# Editing an antibody Fv against a Hymenobacter BLUF domain-containing protein

Target sequence: MPLHHLSYQSTALLSVSDTVMQDLLAKSRTYNTAHEVSGMLLYRDGQFVQVLEGEESVVRALYEKIRRDPRHTDVVKLADEPLTQRKFGAWAMAYRP

Starting Fv, numbered sequentially along each chain: VH: QVQLVQSGAEVKKPGSSVKVSCKASGGSVVDFPLSWVRQAPGQGLEWMGWIMDIIGRENYAQKFQGRVIITADESSNTAYMELNSLKSEDTAVYYCAKNEIFGGKNKNGGAVLVLGIWGQGTMVTVSS VL: DIVLTQTPLSLPVSLGDQASISCRSSQSYLDEDGVEYLHWYLQKPGQSPKLLIYKVSDRASGVPDRFSGSGSGTDFTLKISRVEAEDLGVYFCSQVDSQLSSTFGAGTKLELK

Predicted complex (target, then binder):
């Protein structure tokens, strides 16, 4: 399976509490495990940065869903390219506070 | 708000290397995209490359590929640009600049990354 | 790679004049939403460059409405309706590609006659 890296930065529209963040991460990890997606999520100073690693069509479809999520705006793609090796483990979403 | 403060001017001989530093405050240098841009005396701006350390990506302009190394160090909150095999035409002011997101006011298209915050510049003179 | 050609390279003016600066791109660049990514920076004497206009026509915060940008495809224009002393300096157009590589035009120096 050829791997793909897609990363983006965005602006959160509402402040995100620790509880809301933990709920988001739990749902993301369940989805990501089921679809063989790994990555990293950073939330700092009202900004999201996320890396998605997985099969190209899956990662791009997930990005389109994320891009339309009403919890953020100003979504800008940082990278969208082939990947030789996962950097954030299999089927998990690392969180960086 | 992020601020970028660069190292002082340098005078170098041809064939040597220079390493310019860019210290961030008001944010972590590894968490945002950071570009290096140079400007020869009386000339225009020339983009050299960018790094965003937290996502593990960097990109270099083809002209500088193989001669430039851009790095970031989280513990010192400092980015570096190293340019090797210096020539007299490398004499320039070197800037670091933070890429920032700007959105359209009237939903006319998506947001973009532009160079919104600039360091003060570092003069590097290469002379024999 | 994208090449940006600015004209003129030097633009002498009197205060109060209108000014027009052209930027031509070597290829038409649109993102997947059809948005043209052409930006303008101003570098005042002795200063770092500052963002003036992004996405062809959107003014950055604090930029007066006497600055306007227009264009599409490969041809873009920055206009100043009434030049003031603080507008003097070098204007650069810029594009950013899908790999976040930036390209700059050679610059247009706006200077007093």
């Amino acid at each position: 399976m050829p791997l793909h890296h897609l990363s983006y930065q965005s602006t959160a529209l509402l402040s995100v509490s620790d509880t809301v963040m933990q709920d988001l991460l739990a749902k993301s990890r369940t989805y990501n495990t089921a679809h063989e997606v790994s990555g990293m999520l950073l939330y700092r100073d009202g900004q999201f940065v996320q890396v998605l690693e997985g099969e190209e069509s899956v990662v791009r479809a997930l990005y389109e869903k994320i891009r339309r999520d009403p919890r953020h705006t100003d979504v800008v793609k940082l990278a969208d390219e082939p990947l030789t090796q996962r950097k954030f483990g299999a089927w998990a979403m690392a969180y960086r506070p | 708000q992020v601020q970028l403060v660069q190292s002082g001017a340098e005078v170098k001989k041809p064939g040597s290397s220079v390493k310019v530093s860019c210290k961030a405050s008001g944010g972590s240098v590894v968490d945002f995209p950071l570009s290096w841009v140079r400007q020869a005396p009386g000339q225009g701006l020339e983009w050299m490359g960018w790094i965003m350390d937290i996502i593990g990506r960097e990109n270099y302009a083809q002209k500088f590929q193989g001669r430039v190394i851009i790095t970031a160090d989280e513990s010192s909150n400092t980015a570096y640009m190293e340019l090797n095999s210096l020539k007299s035409e490398d004499t320039a002011v070197y800037y670091c600049a933070k890429n920032e997101i700007f959105g359209g006011k009237n939903k006319n298209g998506g947001a973009v990354l532009v160079l919104g915050i600039w360091g003060q510049g570092t003069m590097v003179t290469v002379s024999s | 790679d994208i090449v940006l050609t600015q004209t003129p390279l030097s633009l002498p003016v009197s205060l109060g004049d209108q000014a027009s600066i052209s930027c031509r791109s070597s290829q038409s660049y649109l993102d997947e939403d059809g948005v043209e990514y052409l930006h303008w920076y101003l570098q005042k004497p002795g200063q770092s460059p500052k963002l003036l206009i992004y996405k062809v026509s959107d003014r950055a915060s604090g930029v007066p409405d006497r600055f306007s940008g227009s264009g599409s495809g490969t041809d873009f224009t920055l206009k100043i309706s009434r030049v003031e002393a603080e507008d003097l300096g070098v204007y650069f157009c810029s594009q950013v590609d899908s790999q976040l590589s930036s390209t700059f035009g050679a610059g247009t120096k706006l200077e007093l006659k």

All structures and binding effects here are model predictions, not experimental findings.

## VH I54D / VL L100W

Q: What do an acid in CDR-H2 and a larger CDR-L3 side chain do to the starting template?

A: The calculation strongly disfavors them. VH Ile54 originally packs against target Arg96, and VL Leu100 against target Leu78. The variant has no reliable pose, so neither edit can be singled out.

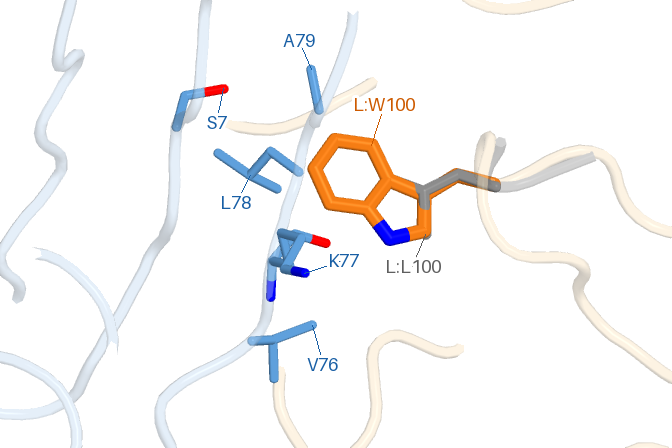
VL L100W, overlaid on the earlier pose near target Val76, Lys77 and Leu78, with the old side chain gray, the new orange and the target blue. The close-ups each come from a single predicted structure, whose polar contacts are dashed; some don't hold up in repeat predictions, and the text doesn't count them.

## VH D31Q / VL E32K

Q: What if CDR-H1 and CDR-L1 each give up an acid?

A: The modelled interaction gets weaker. VH Gln31 hydrogen-bonds to the target's Arg44 backbone but loses the salt bridges to Arg44 and Arg96. VL Lys32 loses the bridge to target Lys77 and approaches the similarly charged Arg60. Poorer charge pairing is a likely cause.

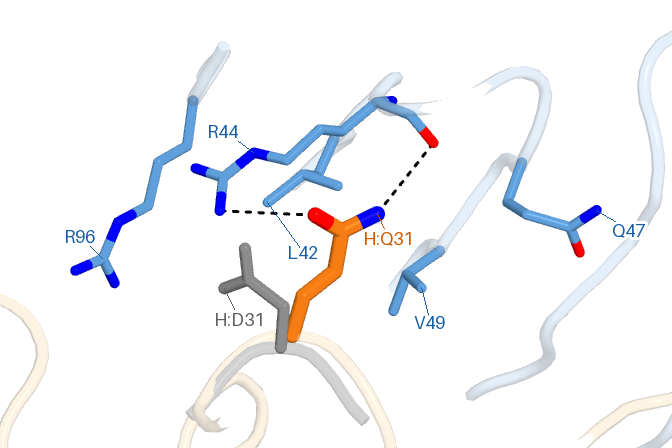
VH D31Q beside target Leu42, Arg44 and Arg96.

## VH G56S/G103I / VL L100N

Q: How does replacing two loop glycines and a CDR-L3 leucine fare?

A: The variant is disfavored by the calculation. VH Ser56 hydrogen-bonds to target Lys87, and VH Ile103 takes over from VH Ile101 against target Asp74. VL Asn100 trades packing on target Leu78 for hydrogen bonds to the Lys77 and Leu78 backbone, which may not repay the lost nonpolar contact.

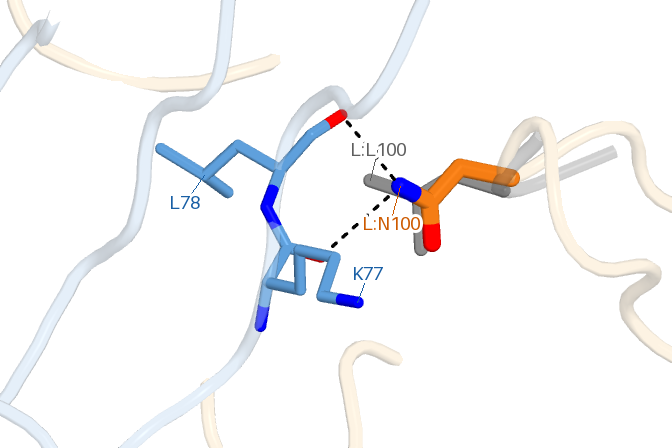
VL L100N beside target Lys77 and Leu78.

## VH D31E/R57K

Q: Do charge-preserving swaps in CDR-H1 and CDR-H2 matter?

A: The modelled interaction gets stronger, and this becomes the template. The longer VH Glu31 keeps both arginine salt bridges and adds packing on target Arg96. VH Lys57 still pairs with target Glu81, though it packs less. The pose shifts, bringing VH Ile55 onto target Ser7 and moving VH Ile101 from Asp74 and Val76 to Gln47, so the credit is hard to assign.

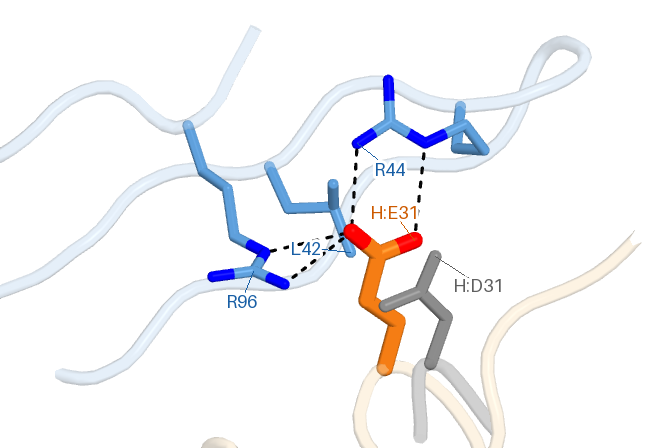
VH D31E with target Leu42, Arg44 and Arg96.

## VH E31L/F32N

Q: What if CDR-H1 loses both its acid and its aromatic ring?

A: The edits are predicted to be harmless, but the template stays. VH Leu31 forfeits the salt bridges and packs on target Gln47. VH Asn32 replaces the ring's broad packing with hydrogen bonds to target Gln9 and Gln47. In the shifted pose, framework VH Glu74 pairs with target Arg44, perhaps compensating.

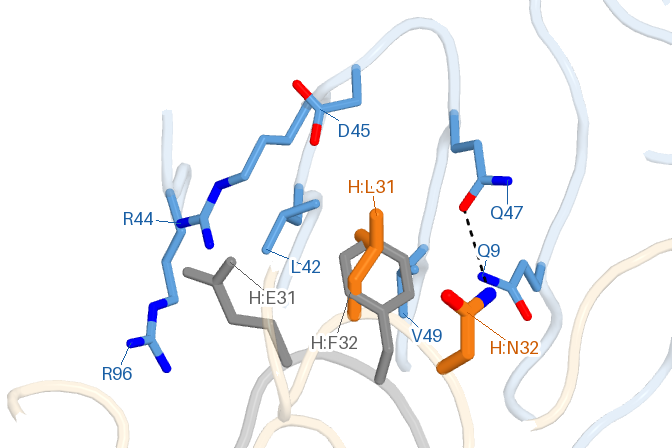
VH E31L/F32N among target Gln9, Arg44, Gln47 and Arg96.

## VH V30F/F102Y

Q: How do larger side chains in CDR-H1 and CDR-H3 fare?

A: They are predicted to be very harmful. VH Phe30 only grazes the target, as valine did, and position 102 makes no stable contact either way. The damage may be indirect: the pose moves, VH Glu31 loses target Arg96, and VH Met52 loses target Val49.

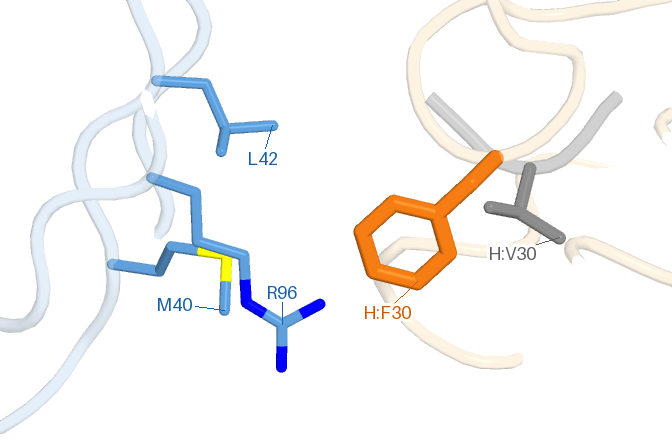
VH V30F near target Met40, Leu42 and Arg96.

## VH I101L / VL L100F

Q: What comes of reshaping a nonpolar side chain in each CDR3?

A: The calculation favors the pair, which is carried forward. As the pose adjusts, VH Leu101 extends its packing from target Gln47 to Gln9, Ser10 and Val76. VL Phe100 covers target Val76 and Lys77 as well as Leu78. Both appear to fit the strand surface more fully.

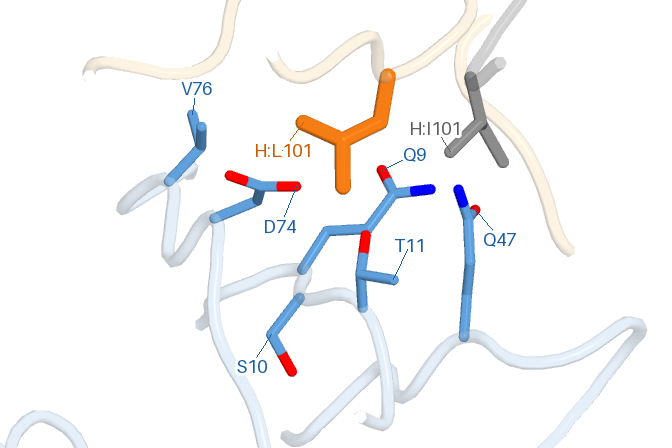
VH I101L near target Gln9, Ser10, Gln47 and Val76, with the old binder overlaid on the new pose.

## VH F102L/A111G / VL D33N

Q: What if two CDR-H3 residues shrink and CDR-L1 loses a charge?

A: The modelled interaction is essentially unchanged, so the template stands. VH position 102 remains uninvolved. VH Gly111 gives up packing on target Asp74, but VH Leu101 picks it up. VL Asn33 adds a hydrogen bond to target Arg67.

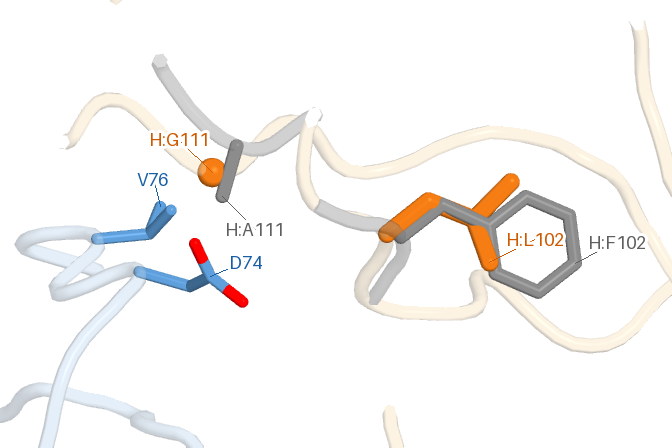
VH A111G/F102L with target Asp74 and Val76.

## VH M52V/L101T

Q: Can shorter, branched side chains serve in CDR-H2 and CDR-H3?

A: The modelled interaction gets much weaker. VH Val52 keeps target Leu78 but no longer reaches Val49. VH Thr101 loses leucine's broad packing, merely brushing target Asp45 and Gln47 in a shifted pose. Both side chains seem too short.

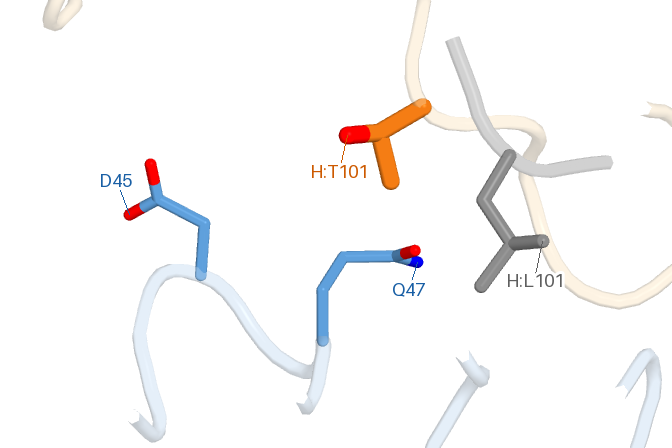
VH L101T near target Asp45 and Gln47, with the old binder overlaid on the new pose.

## VH G56E/G103F/G109S/A111G

Q: What happens when three loop glycines gain side chains and an alanine loses its own?

A: This variant is heavily disfavored by the calculation. In the template, only VH Ala111 of the four packs on the target, at Asp74. No dependable pose emerges, so contacts cannot explain the result.

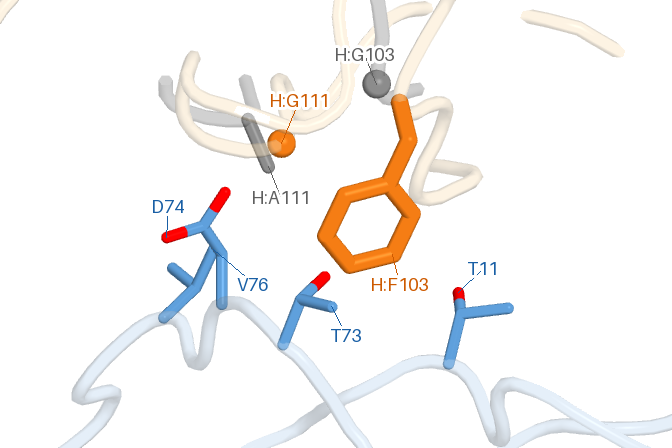
VH G103F/A111G with target Thr73, Asp74 and Val76.

## VH P33M/D53P/A111G

Q: What if CDR-H1 loses a proline, CDR-H2 gains one and CDR-H3 gains a glycine?

A: The combination is predicted to be helpful and becomes the template. The edited residues themselves touch little: VH Met33 grazes target Leu78, VH Pro53 loses a backbone hydrogen bond to target Lys87, and VH Gly111 eases off target Asp74. Altered loop shape may matter, since VH Glu31 gains packing on target Arg44, and VH Lys57 on His5 and Glu81.

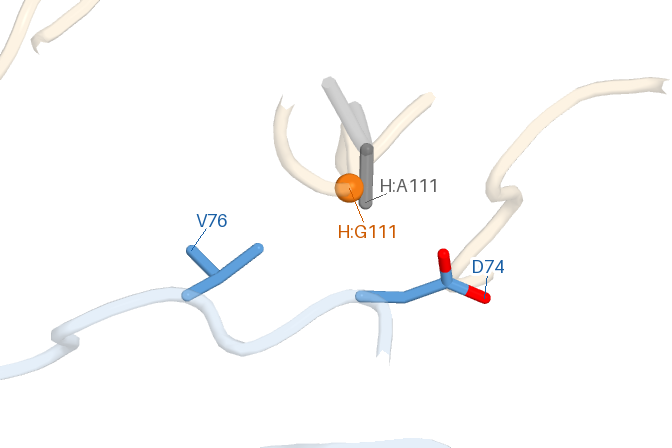
VH A111G near target Asp74 and Val76.

## VH L101T / VL F100Y

Q: How does a hydroxyl group in each CDR3 fare?

A: The modelled interaction weakens. VL Tyr100 keeps the ring's packing and hydrogen-bonds to the target's Lys77 backbone. VH Thr101 hydrogen-bonds to target Gln9 but loses packing on Gln9, Ser10, Gln47 and Val76, making it the likelier cause.

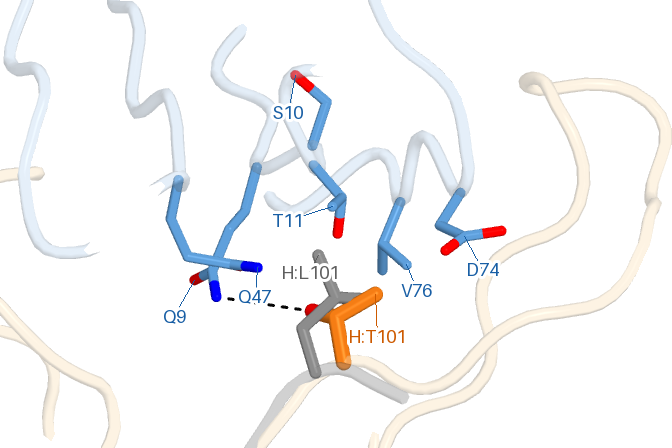
VH L101T among target Gln9, Ser10, Gln47, Asp74 and Val76.

## VH E31D/G103K

Q: What about a shorter CDR-H1 acid and a lysine in CDR-H3?

A: The calculation has no clear preference, and the template is kept. VH Asp31 retains both arginine salt bridges, suggesting either acid can serve. VH Lys103, like the glycine, only skims target Asp74 and forms no salt bridge.

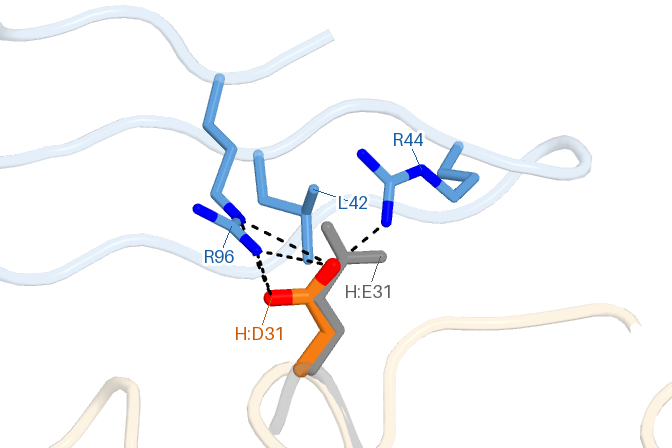
VH E31D with target Leu42, Arg44 and Arg96.

## VH E31D/L101I/G111S/L113G

Q: What if that shorter acid accompanies three CDR-H3 edits?

A: The set is predicted to be harmful. VH Asp31 again holds its bridges, but VH Ile101 loses target Ser10, Gln47 and Asp74. VH Ser111 only brushes target Val76, and VH Gly113 loses leucine's light contacts. Thinner CDR-H3 packing is a plausible reason.

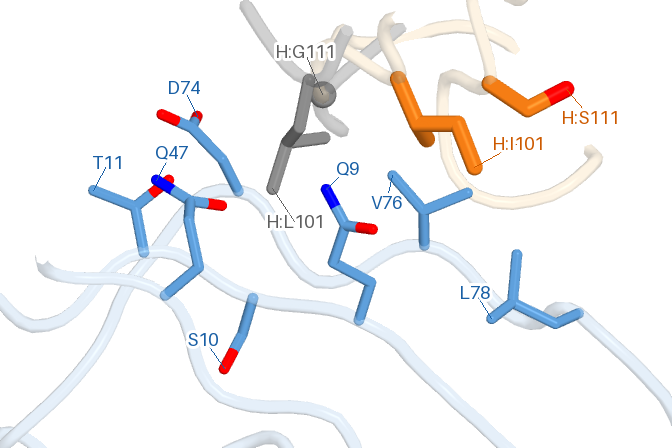
VH L101I/G111S near target Gln9, Asp74 and Val76.

## VH L34V/M52F/I54L/G56P

Q: How do three nonpolar CDR-H2 edits and a smaller residue at position 34 fare?

A: The variant is favored by the calculation and takes over as the template. VH Phe52 keeps methionine's contacts with target Val49 and Leu78. VH Leu54 adds target Leu42 to Met40 and Arg96, while VH Pro56 packs on target Lys87, which glycine only grazed. Position 34 stays off the interface. With new hydrogen bonds from VH Ile55 to target His5 and VH Lys57 to Leu78, the loop appears better seated.

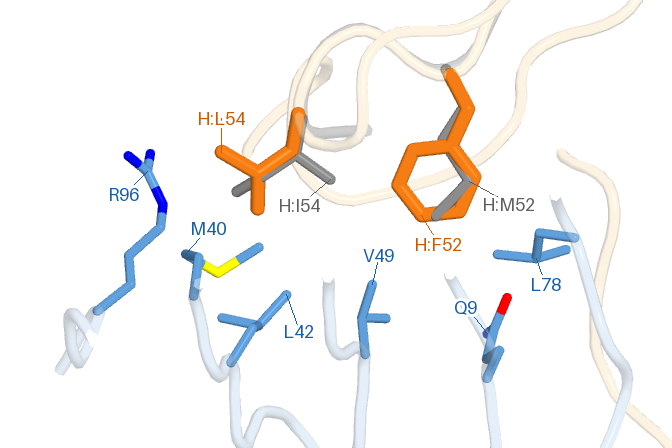
VH I54L/M52F against target Met40, Leu42, Val49, Leu78 and Arg96.

## VH S28G / VL F100Y

Q: What if CDR-H1 loses a hydroxyl while CDR-L3 gains one?

A: The predicted effect is neutral, leaving the template in place. VH Gly28 loses only a faint contact with target Arg96. VL Tyr100 hydrogen-bonds to the target's Lys77 backbone but cedes Val76 to VH Leu113, apparently an even trade.

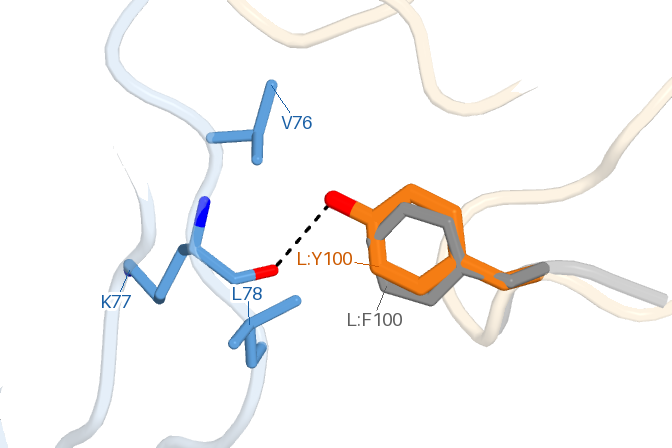
VL F100Y beside target Val76, Lys77 and Leu78.

## The resulting design

The best design is predicted to bind far better than the start, with a confidently modelled interface. It carries VH D31E/P33M/L34V/M52F/D53P/I54L/G56P/R57K/I101L/A111G and VL L100F.

Its sequence: VH: QVQLVQSGAEVKKPGSSVKVSCKASGGSVVEFMVSWVRQAPGQGLEWMGWIFPLIPKENYAQKFQGRVIITADESSNTAYMELNSLKSEDTAVYYCAKNELFGGKNKNGGGVLVLGIWGQGTMVTVSS VL: DIVLTQTPLSLPVSLGDQASISCRSSQSYLDEDGVEYLHWYLQKPGQSPKLLIYKVSDRASGVPDRFSGSGSGTDFTLKISRVEAEDLGVYFCSQVDSQFSSTFGAGTKLELK

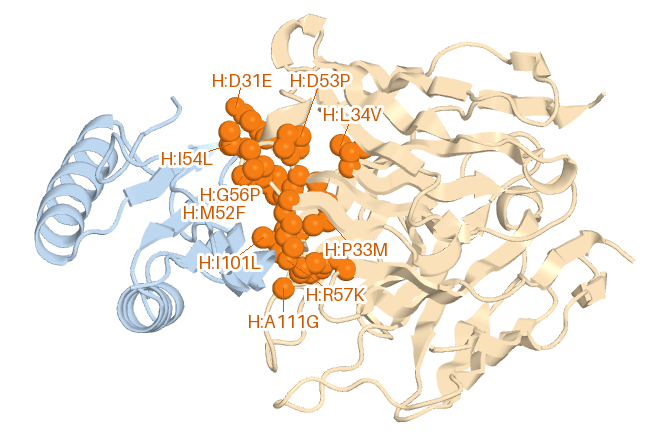
The final complex, with the target pale blue, the binder pale orange and side chains that differ from the start as orange spheres.

## What this target wants

The predictions favor broad nonpolar packing across the target's strands. VH Phe52, Leu54 and Ile55 cover target Met40, Leu42, Val49, Val51 and Leu78, with VH Pro56 on Lys87. VH Leu101 spans target Gln9, Ser10, Gln47, Asp74 and Val76, and an aromatic ring at VL 100 suits Val76 and Leu78.

They also favor matched charges around this patch: acids at VH 31 and 74 for the target's Arg44 and Arg96, and lysine at VH 57 for Glu81. The acid at VH 31 can be dispensable when other contacts form.

The calculations argue against shortening VH 52 or 101, adding bulk at VH 30, or trading packing for hydrogen bonds at VH 101 and VL 100. Because edits always came in groups, these single-position preferences remain inferences.